User: The target is thioredoxin: MSSTVELTKENFDQTVTENEFVLIDFWASWCGPCRQFAPVYEKAAEENPDLVFGKIDTEAQPELAQAFGIQSIPTLMIVRDQVAVFAQPGALPEAALTDVIGQARKLDMDEVRKSVAEQQAQQGE

The starting nanobody, numbered sequentially, is: EVQLVESGGGLVQPGGSLRLSCAASGFFFSLYPMSWVRQAPGKGLEWIGRIFFLGNTDYNPSLESLVTISRDNSKNTLYLQMNSLRAEDTATYYCARELILVKGGYVRYLPDVWGQGTTVTVSS

Modelled complex:
Amino acid sequence: MSSTVELTKENFDQTVTENEFVLIDFWASWCGPCRQFAPVYEKAAEENPDLVFGKIDTEAQPELAQAFGIQSIPTLMIVRDQVAVFAQPGALPEAALTDVIGQARKLDMDEVRKSVAEQQAQQGE
Amino acid sequence: EVQLVESGGGLVQPGGSLRLSCAASGFFFSLYPMSWVRQAPGKGLEWIGRIFFLGNTDYNPSLESLVTISRDNSKNTLYLQMNSLRAEDTATYYCARELILVKGGYVRYLPDVWGQGTTVTVSS
Repeated sequence: MSSTVELTKENFDQTVTENEFVLIDFWASWCGPCRQFAPVYEKAAEENPDLVFGKIDTEAQPELAQAFGIQSIPTLMIVRDQVAVFAQPGALPEAALTDVIGQARKLDMDEVRKSVAEQQAQQGE
Repeated sequence: EVQLVESGGGLVQPGGSLRLSCAASGFFFSLYPMSWVRQAPGKGLEWIGRIFFLGNTDYNPSLESLVTISRDNSKNTLYLQMNSLRAEDTATYYCARELILVKGGYVRYLPDVWGQGTTVTVSS
């Protein structure tokens, strides 16, 4: 039914490595605002079948939530080439989510990769 | 061309207030987390805080009572309001655009574009 993909500690790295554009919704079943955001996120997934819409259940995946420093839910991230090019604690309205996806699609990822490589070299990475 | 230009620095008395601005151009400003960082003379960089698309913020706990970060996405401008300034707040203040590196499930903020900085001197 859902166009979204469950992300777990077992499949997360492969998912973000094999896909150039992954969205992530960090959520939990007890979270009212998360349930309100879910239909917005699922509609966006149906409208953008070329993108991967992941969900991380923070109750089932505490290690992932901790690794990402998640302090509030819902939290939305957009990951391209292992870079979170967008991160927003809190739910987005539908129009804002659509706009952010559009802007993220227009990013020059060669420039982002170059910028990351330059900063890591300066930091000794 | 991606550019960040800070302004509003200057001399201010202890206990005073000051608002810094950061004008952004050449990129989708609203998409990015934006941050303020300062460097006191002879010291390392000190992160002040970051602001997200909808205006929610994370602050350095040691500074959070003294600063407020805001953004106006329609004007591509980031702001830093500072209050109750002390001599130790004398520094060059930079705005930065941030990327978030997600490697192996770890998150690291990576400032990739910086402004030239604006100098704030807190002195009688």

All structures and binding changes here are computed predictions, unconfirmed by measurement.

What does L31W/V102Y do to the nanobody?

Advisor: Binder L31 touches target F86, V100, Q103 and L107, while V102 sits against target F12, F68 and A84 and pairs backbones with Q82. Predicted affinity falls. No reliable pose emerges, but the larger rings may crowd one or both sites. The starting design remains the parent sequence.

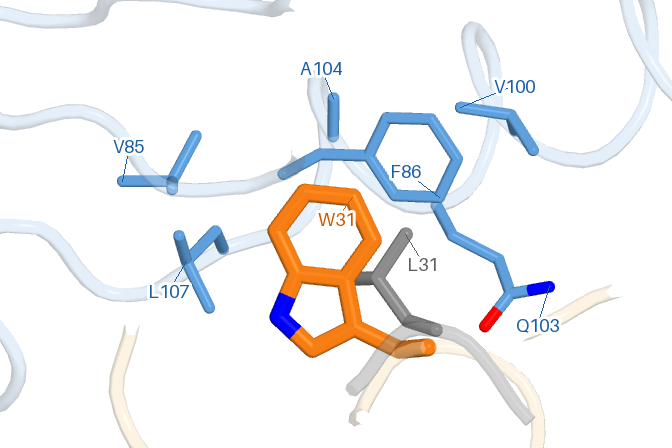
L31W near target F86, V100, Q103 and L107, with the old side chain gray, the new one orange and target residues blue. Here and below, any dashes link polar atoms that lie close in one sampled model; the description keeps to bonds found in a majority of the models.

User: What about L99R/L110Y?

Advisor: In CDR3, L99 rests on target V83, and L110 on target V116 and Q119. The variant is predicted to destabilize the complex. Its contacts are uncertain, though a charge and a bulky ring may suit these valines poorly.

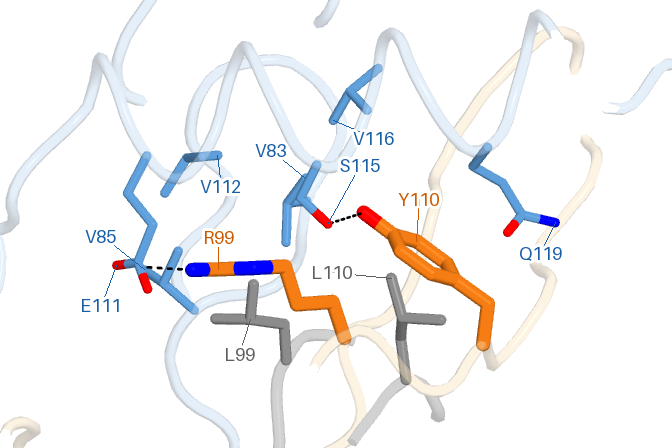
L99R/L110Y beside target V83, V116 and Q119.

User: And F28L/L101W?

Advisor: F28 in CDR1 lies against target Q103 and K106, and L101 in CDR3 against target V116. The predicted effect is negative. Without a dependable structure, lost aromatic surface at 28 and crowding at 101 are only possibilities.

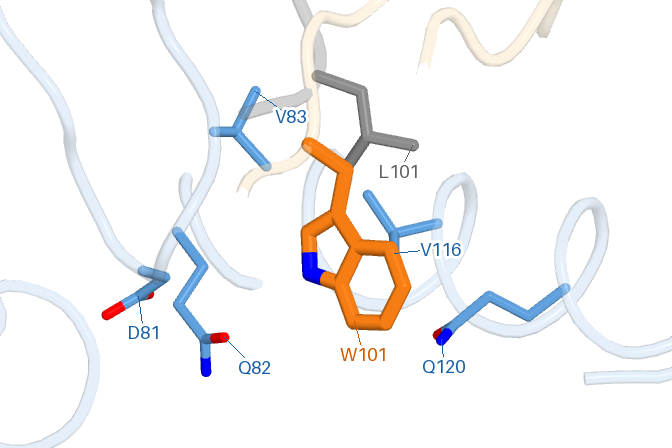
L101W near target Q82, V83 and V116.

User: How does F28R/I100V fare?

Advisor: Binder F28 again leaves target Q103 and K106, while I100 touches target A84 and hydrogen-bonds to it backbone to backbone. The pair is predicted to be damaging, and its placement is unresolved. Arginine might repel target K106, and valine offers less packing surface.

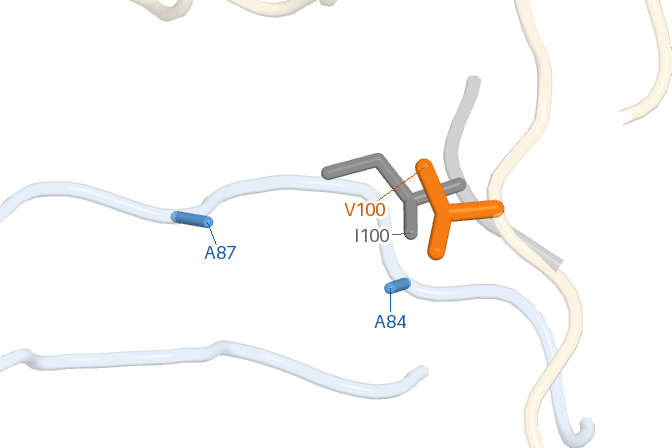
I100V beside target A84 and A87.

User: What happens with F53D/D112L?

Advisor: F53 in CDR2 covers target F86, L92, A96 and V100, with a backbone hydrogen bond to Q88. Binder D112 hydrogen-bonds to target S115. Predicted affinity falls, with no trustworthy pose. Aspartate probably suits that hydrophobic patch poorly, and leucine's side chain cannot hydrogen-bond.

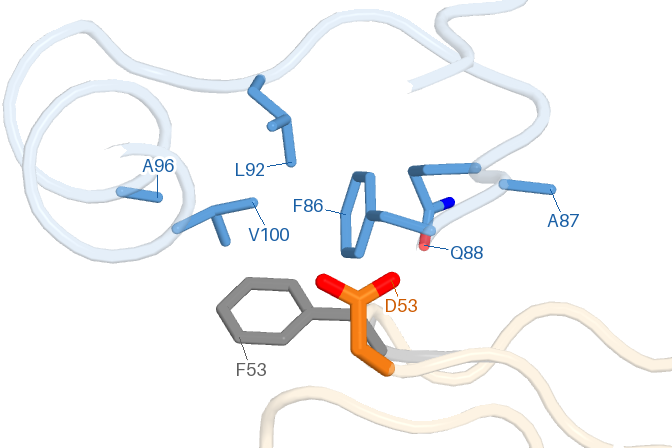
F53D overlaid on the parent pose, near target F86, L92, A96 and V100.

User: And L54T/G104H?

Advisor: Binder L54 contacts target Q88 and L92, its backbone bonding to Q88, while G104 grazes target D13. These edits are predicted to destabilize the complex. The geometry is unclear, but threonine is less hydrophobic, and losing glycine may restrict CDR3's shape.

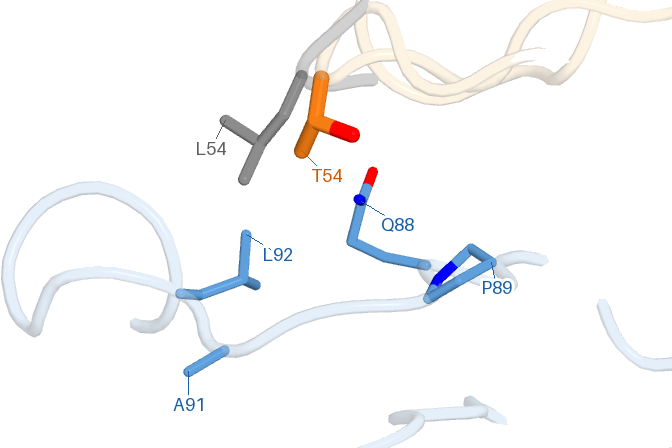
L54T overlaid on the parent pose, near target Q88 and L92.

User: What does F53L/N56F do?

Advisor: Binder F53 occupies the patch around target F86, and N56 hydrogen-bonds to target Q88 and the P89 backbone. The predicted effect is negative. New contacts cannot be assigned, though losing a ring at 53 or a polar amide at 56 could be responsible.

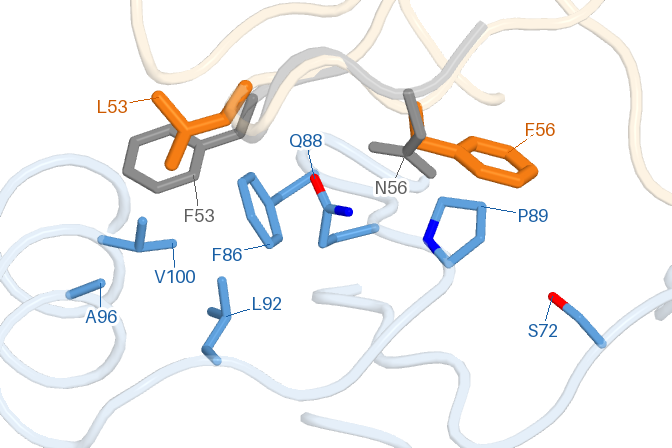
F53L/N56F overlaid on the parent pose, near target F86, Q88 and P89.

User: How about Y32E/V102A?

Advisor: Binder Y32 only brushes target L107, whereas V102 nestles among target F12, F68 and A84. This variant is predicted to be damaging and has no clear binding mode. Alanine may underfill the aromatic site, and glutamate may be unwelcome near target D108 and E111.

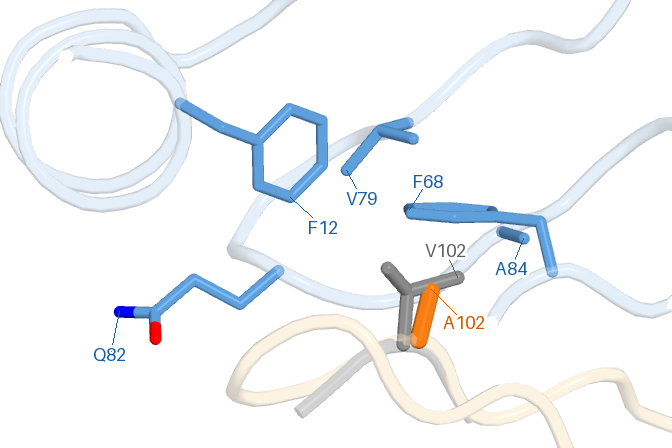
V102A among target F12, F68, V79 and A84.

User: And L54V/L99V?

Advisor: Binder L54 meets target Q88 and L92, and L99 meets target V83. Predicted affinity falls. The pose is uncertain, but the shorter, beta-branched valines may not reach as far as leucine.

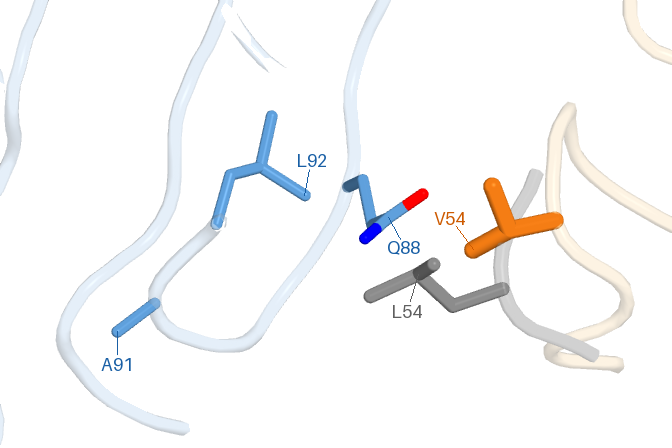
L54V near target Q88, A91 and L92.

User: What about S30Y/R108F?

Advisor: Binder S30 hydrogen-bonds to target Q103, and R108 forms a salt bridge with target E125. The combination is predicted to destabilize the complex. No convincing arrangement appears; perhaps the rings fail to repay the polar interactions they replace.

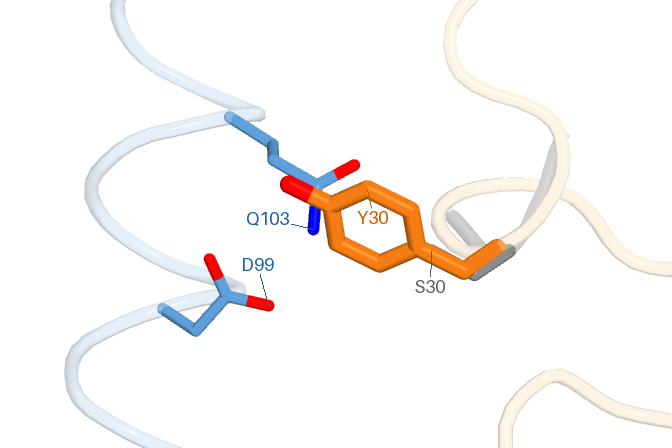
S30Y overlaid on the parent pose, near target D99 and Q103.

User: How does F52W/L110I fare?

Advisor: F52 in CDR2 touches target A87 and P89, and binder L110 touches target V116 and Q119. Predicted affinity rises sharply, and this becomes the parent sequence.

The pose shifts. W52 lies along target V85, F86 and A87 and hydrogen-bonds to the A87 backbone, while I110 keeps only Q119. Binder F28 trades target K106 for E111, L31 trades target F86 for D108 and E111, and S30 loses its bond to target Q103. Tryptophan's broader ring and NH donor plausibly help, though neither edit is tested alone.

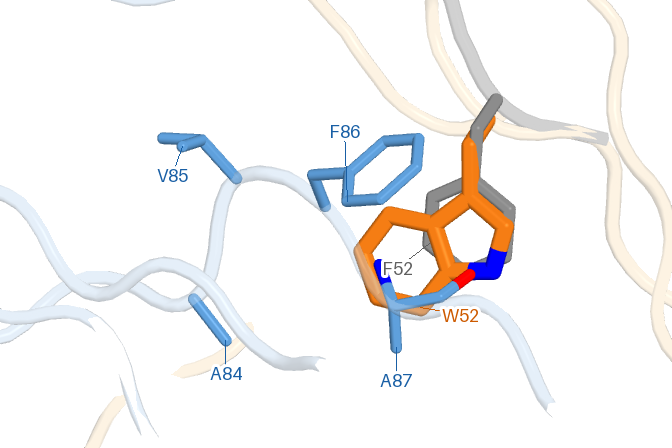
F52W by target V85, F86 and A87, with the old binder overlaid on the new pose.

User: And R97Y/R108H?

Advisor: In CDR3, R97 now skims target S115, and R108 skims target Q123. The predicted effect is strongly negative, with no reliable pose. Such light contacts do not explain so large a loss.

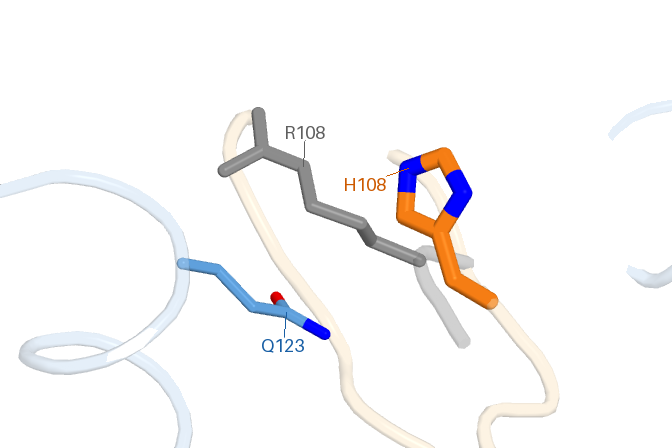
R108H near target Q123.

User: What happens with L31Y/Y32R?

Advisor: In CDR1, L31 rests against target L107, D108 and E111, and Y32 hydrogen-bonds to target S115. The variant is predicted to be highly advantageous and becomes the parent sequence.

Y31 contacts target L107 and D108, and R32 keeps the S115 bond. Binder F28 gains a backbone hydrogen bond to target E111, and L99 gains contact with target V83. Arginine may complement the nearby acidic residues, but the two edits' contributions cannot be separated.

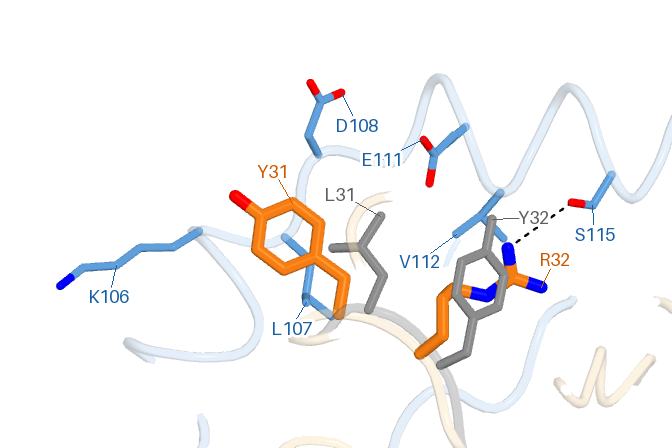
L31Y/Y32R near target L107, D108, E111 and S115.

User: What does V102N/R108S do?

Advisor: Binder V102 fits among target F12, F68, V79 and A84 and pairs backbones with Q82, while R108 hydrogen-bonds to target Q123. Predicted affinity falls steeply, leaving the contacts unresolved. Burying a polar amide in that hydrophobic site is probably costly, and serine may not reach Q123.

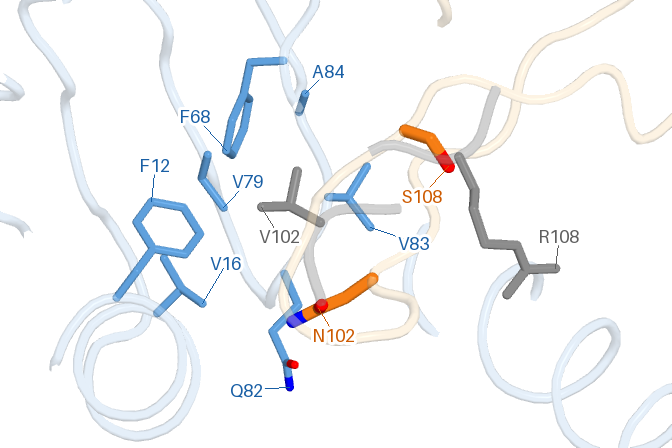
V102N/R108S overlaid on the parent pose, with target F12, F68, V79 and A84.

User: How about N56D/L101Y?

Advisor: Binder N56 touches target F86 and hydrogen-bonds to the A87 backbone, and L101 leans on target V116. The pair is predicted to destabilize the complex greatly. Its structure is uncertain, but aspartate lacks asparagine's donor group, and tyrosine, like tryptophan earlier, may be too bulky at 101.

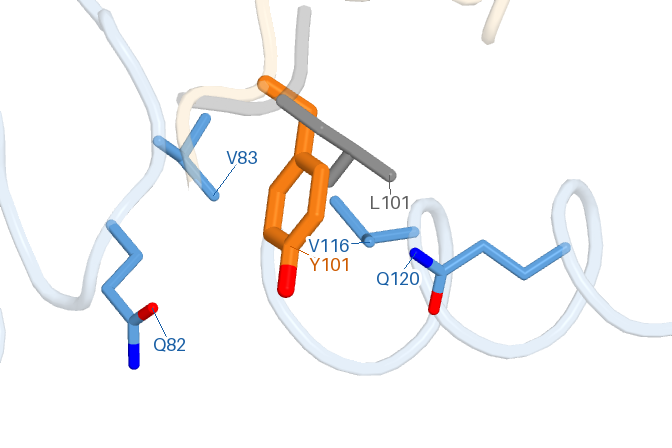
L101Y near target Q82, V83, V116 and Q120.

User: And R32V/F53W?

Advisor: Binder R32 bonds to target S115, and F53 now lies against target F86, Q103, A104 and L107. This is predicted to be severely damaging, and no dependable pose results. Valine's side chain cannot keep the hydrogen bond, and tryptophan may overfill the site.

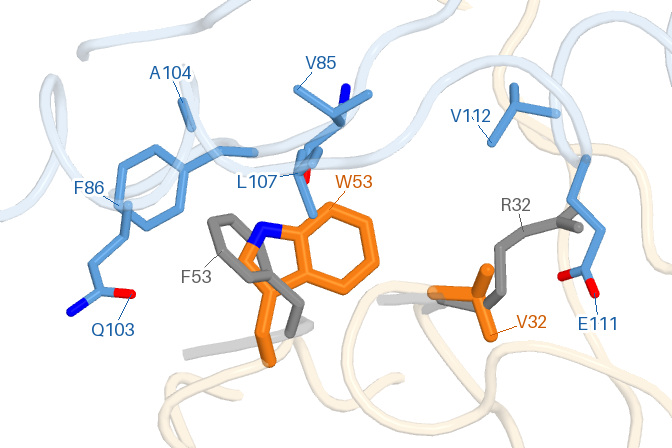
R32V/F53W overlaid on the parent pose, near target F86, Q103, L107 and E111.

User: Which design comes out best, and what does this target want?

Advisor: The best carries L31Y/Y32R/F52W/L110I, with predicted affinity far above the start: EVQLVESGGGLVQPGGSLRLSCAASGFFFSYRPMSWVRQAPGKGLEWIGRIWFLGNTDYNPSLESLVTISRDNSKNTLYLQMNSLRAEDTATYYCARELILVKGGYVRYIPDVWGQGTTVTVSS

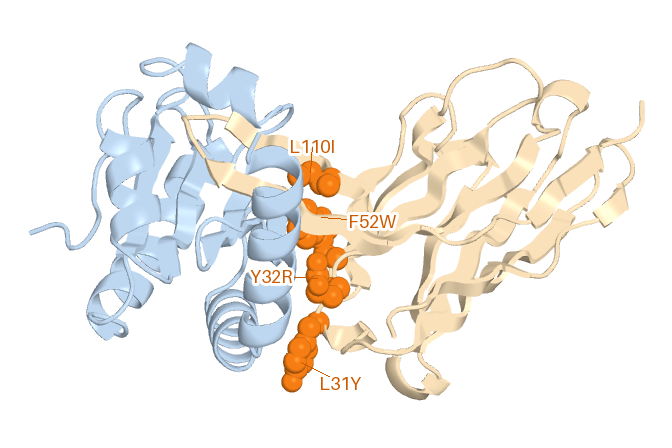
The final complex, with the target pale blue, the binder pale orange and side chains that differ from the start as orange spheres.

The predictions favor a CDR2 that wraps around target F86: tryptophan at 52 and asparagine at 56 to bond with the target A87 backbone, and phenylalanine at 53 and leucine at 54 for hydrophobic packing. In CDR1, they favor tyrosine at 31 against target L107 and D108, together with arginine at 32 reaching target S115.

In CDR3, they favor aliphatic side chains from 99 to 102, with I100 and V102 pairing backbones with target A84 and Q82, and V102 filling the site by target F12 and F68. Around them, binder R97 and R108 bond to target S115 and Q123, the G104 and G105 backbones bond to target D13, and I110 meets target Q119.

They disfavor charge at binder 53, 56 or 99, large rings at 101 or 102, a smaller or polar residue at 102, and resizing F53. Because every edit comes paired with another, each single-position preference remains an inference.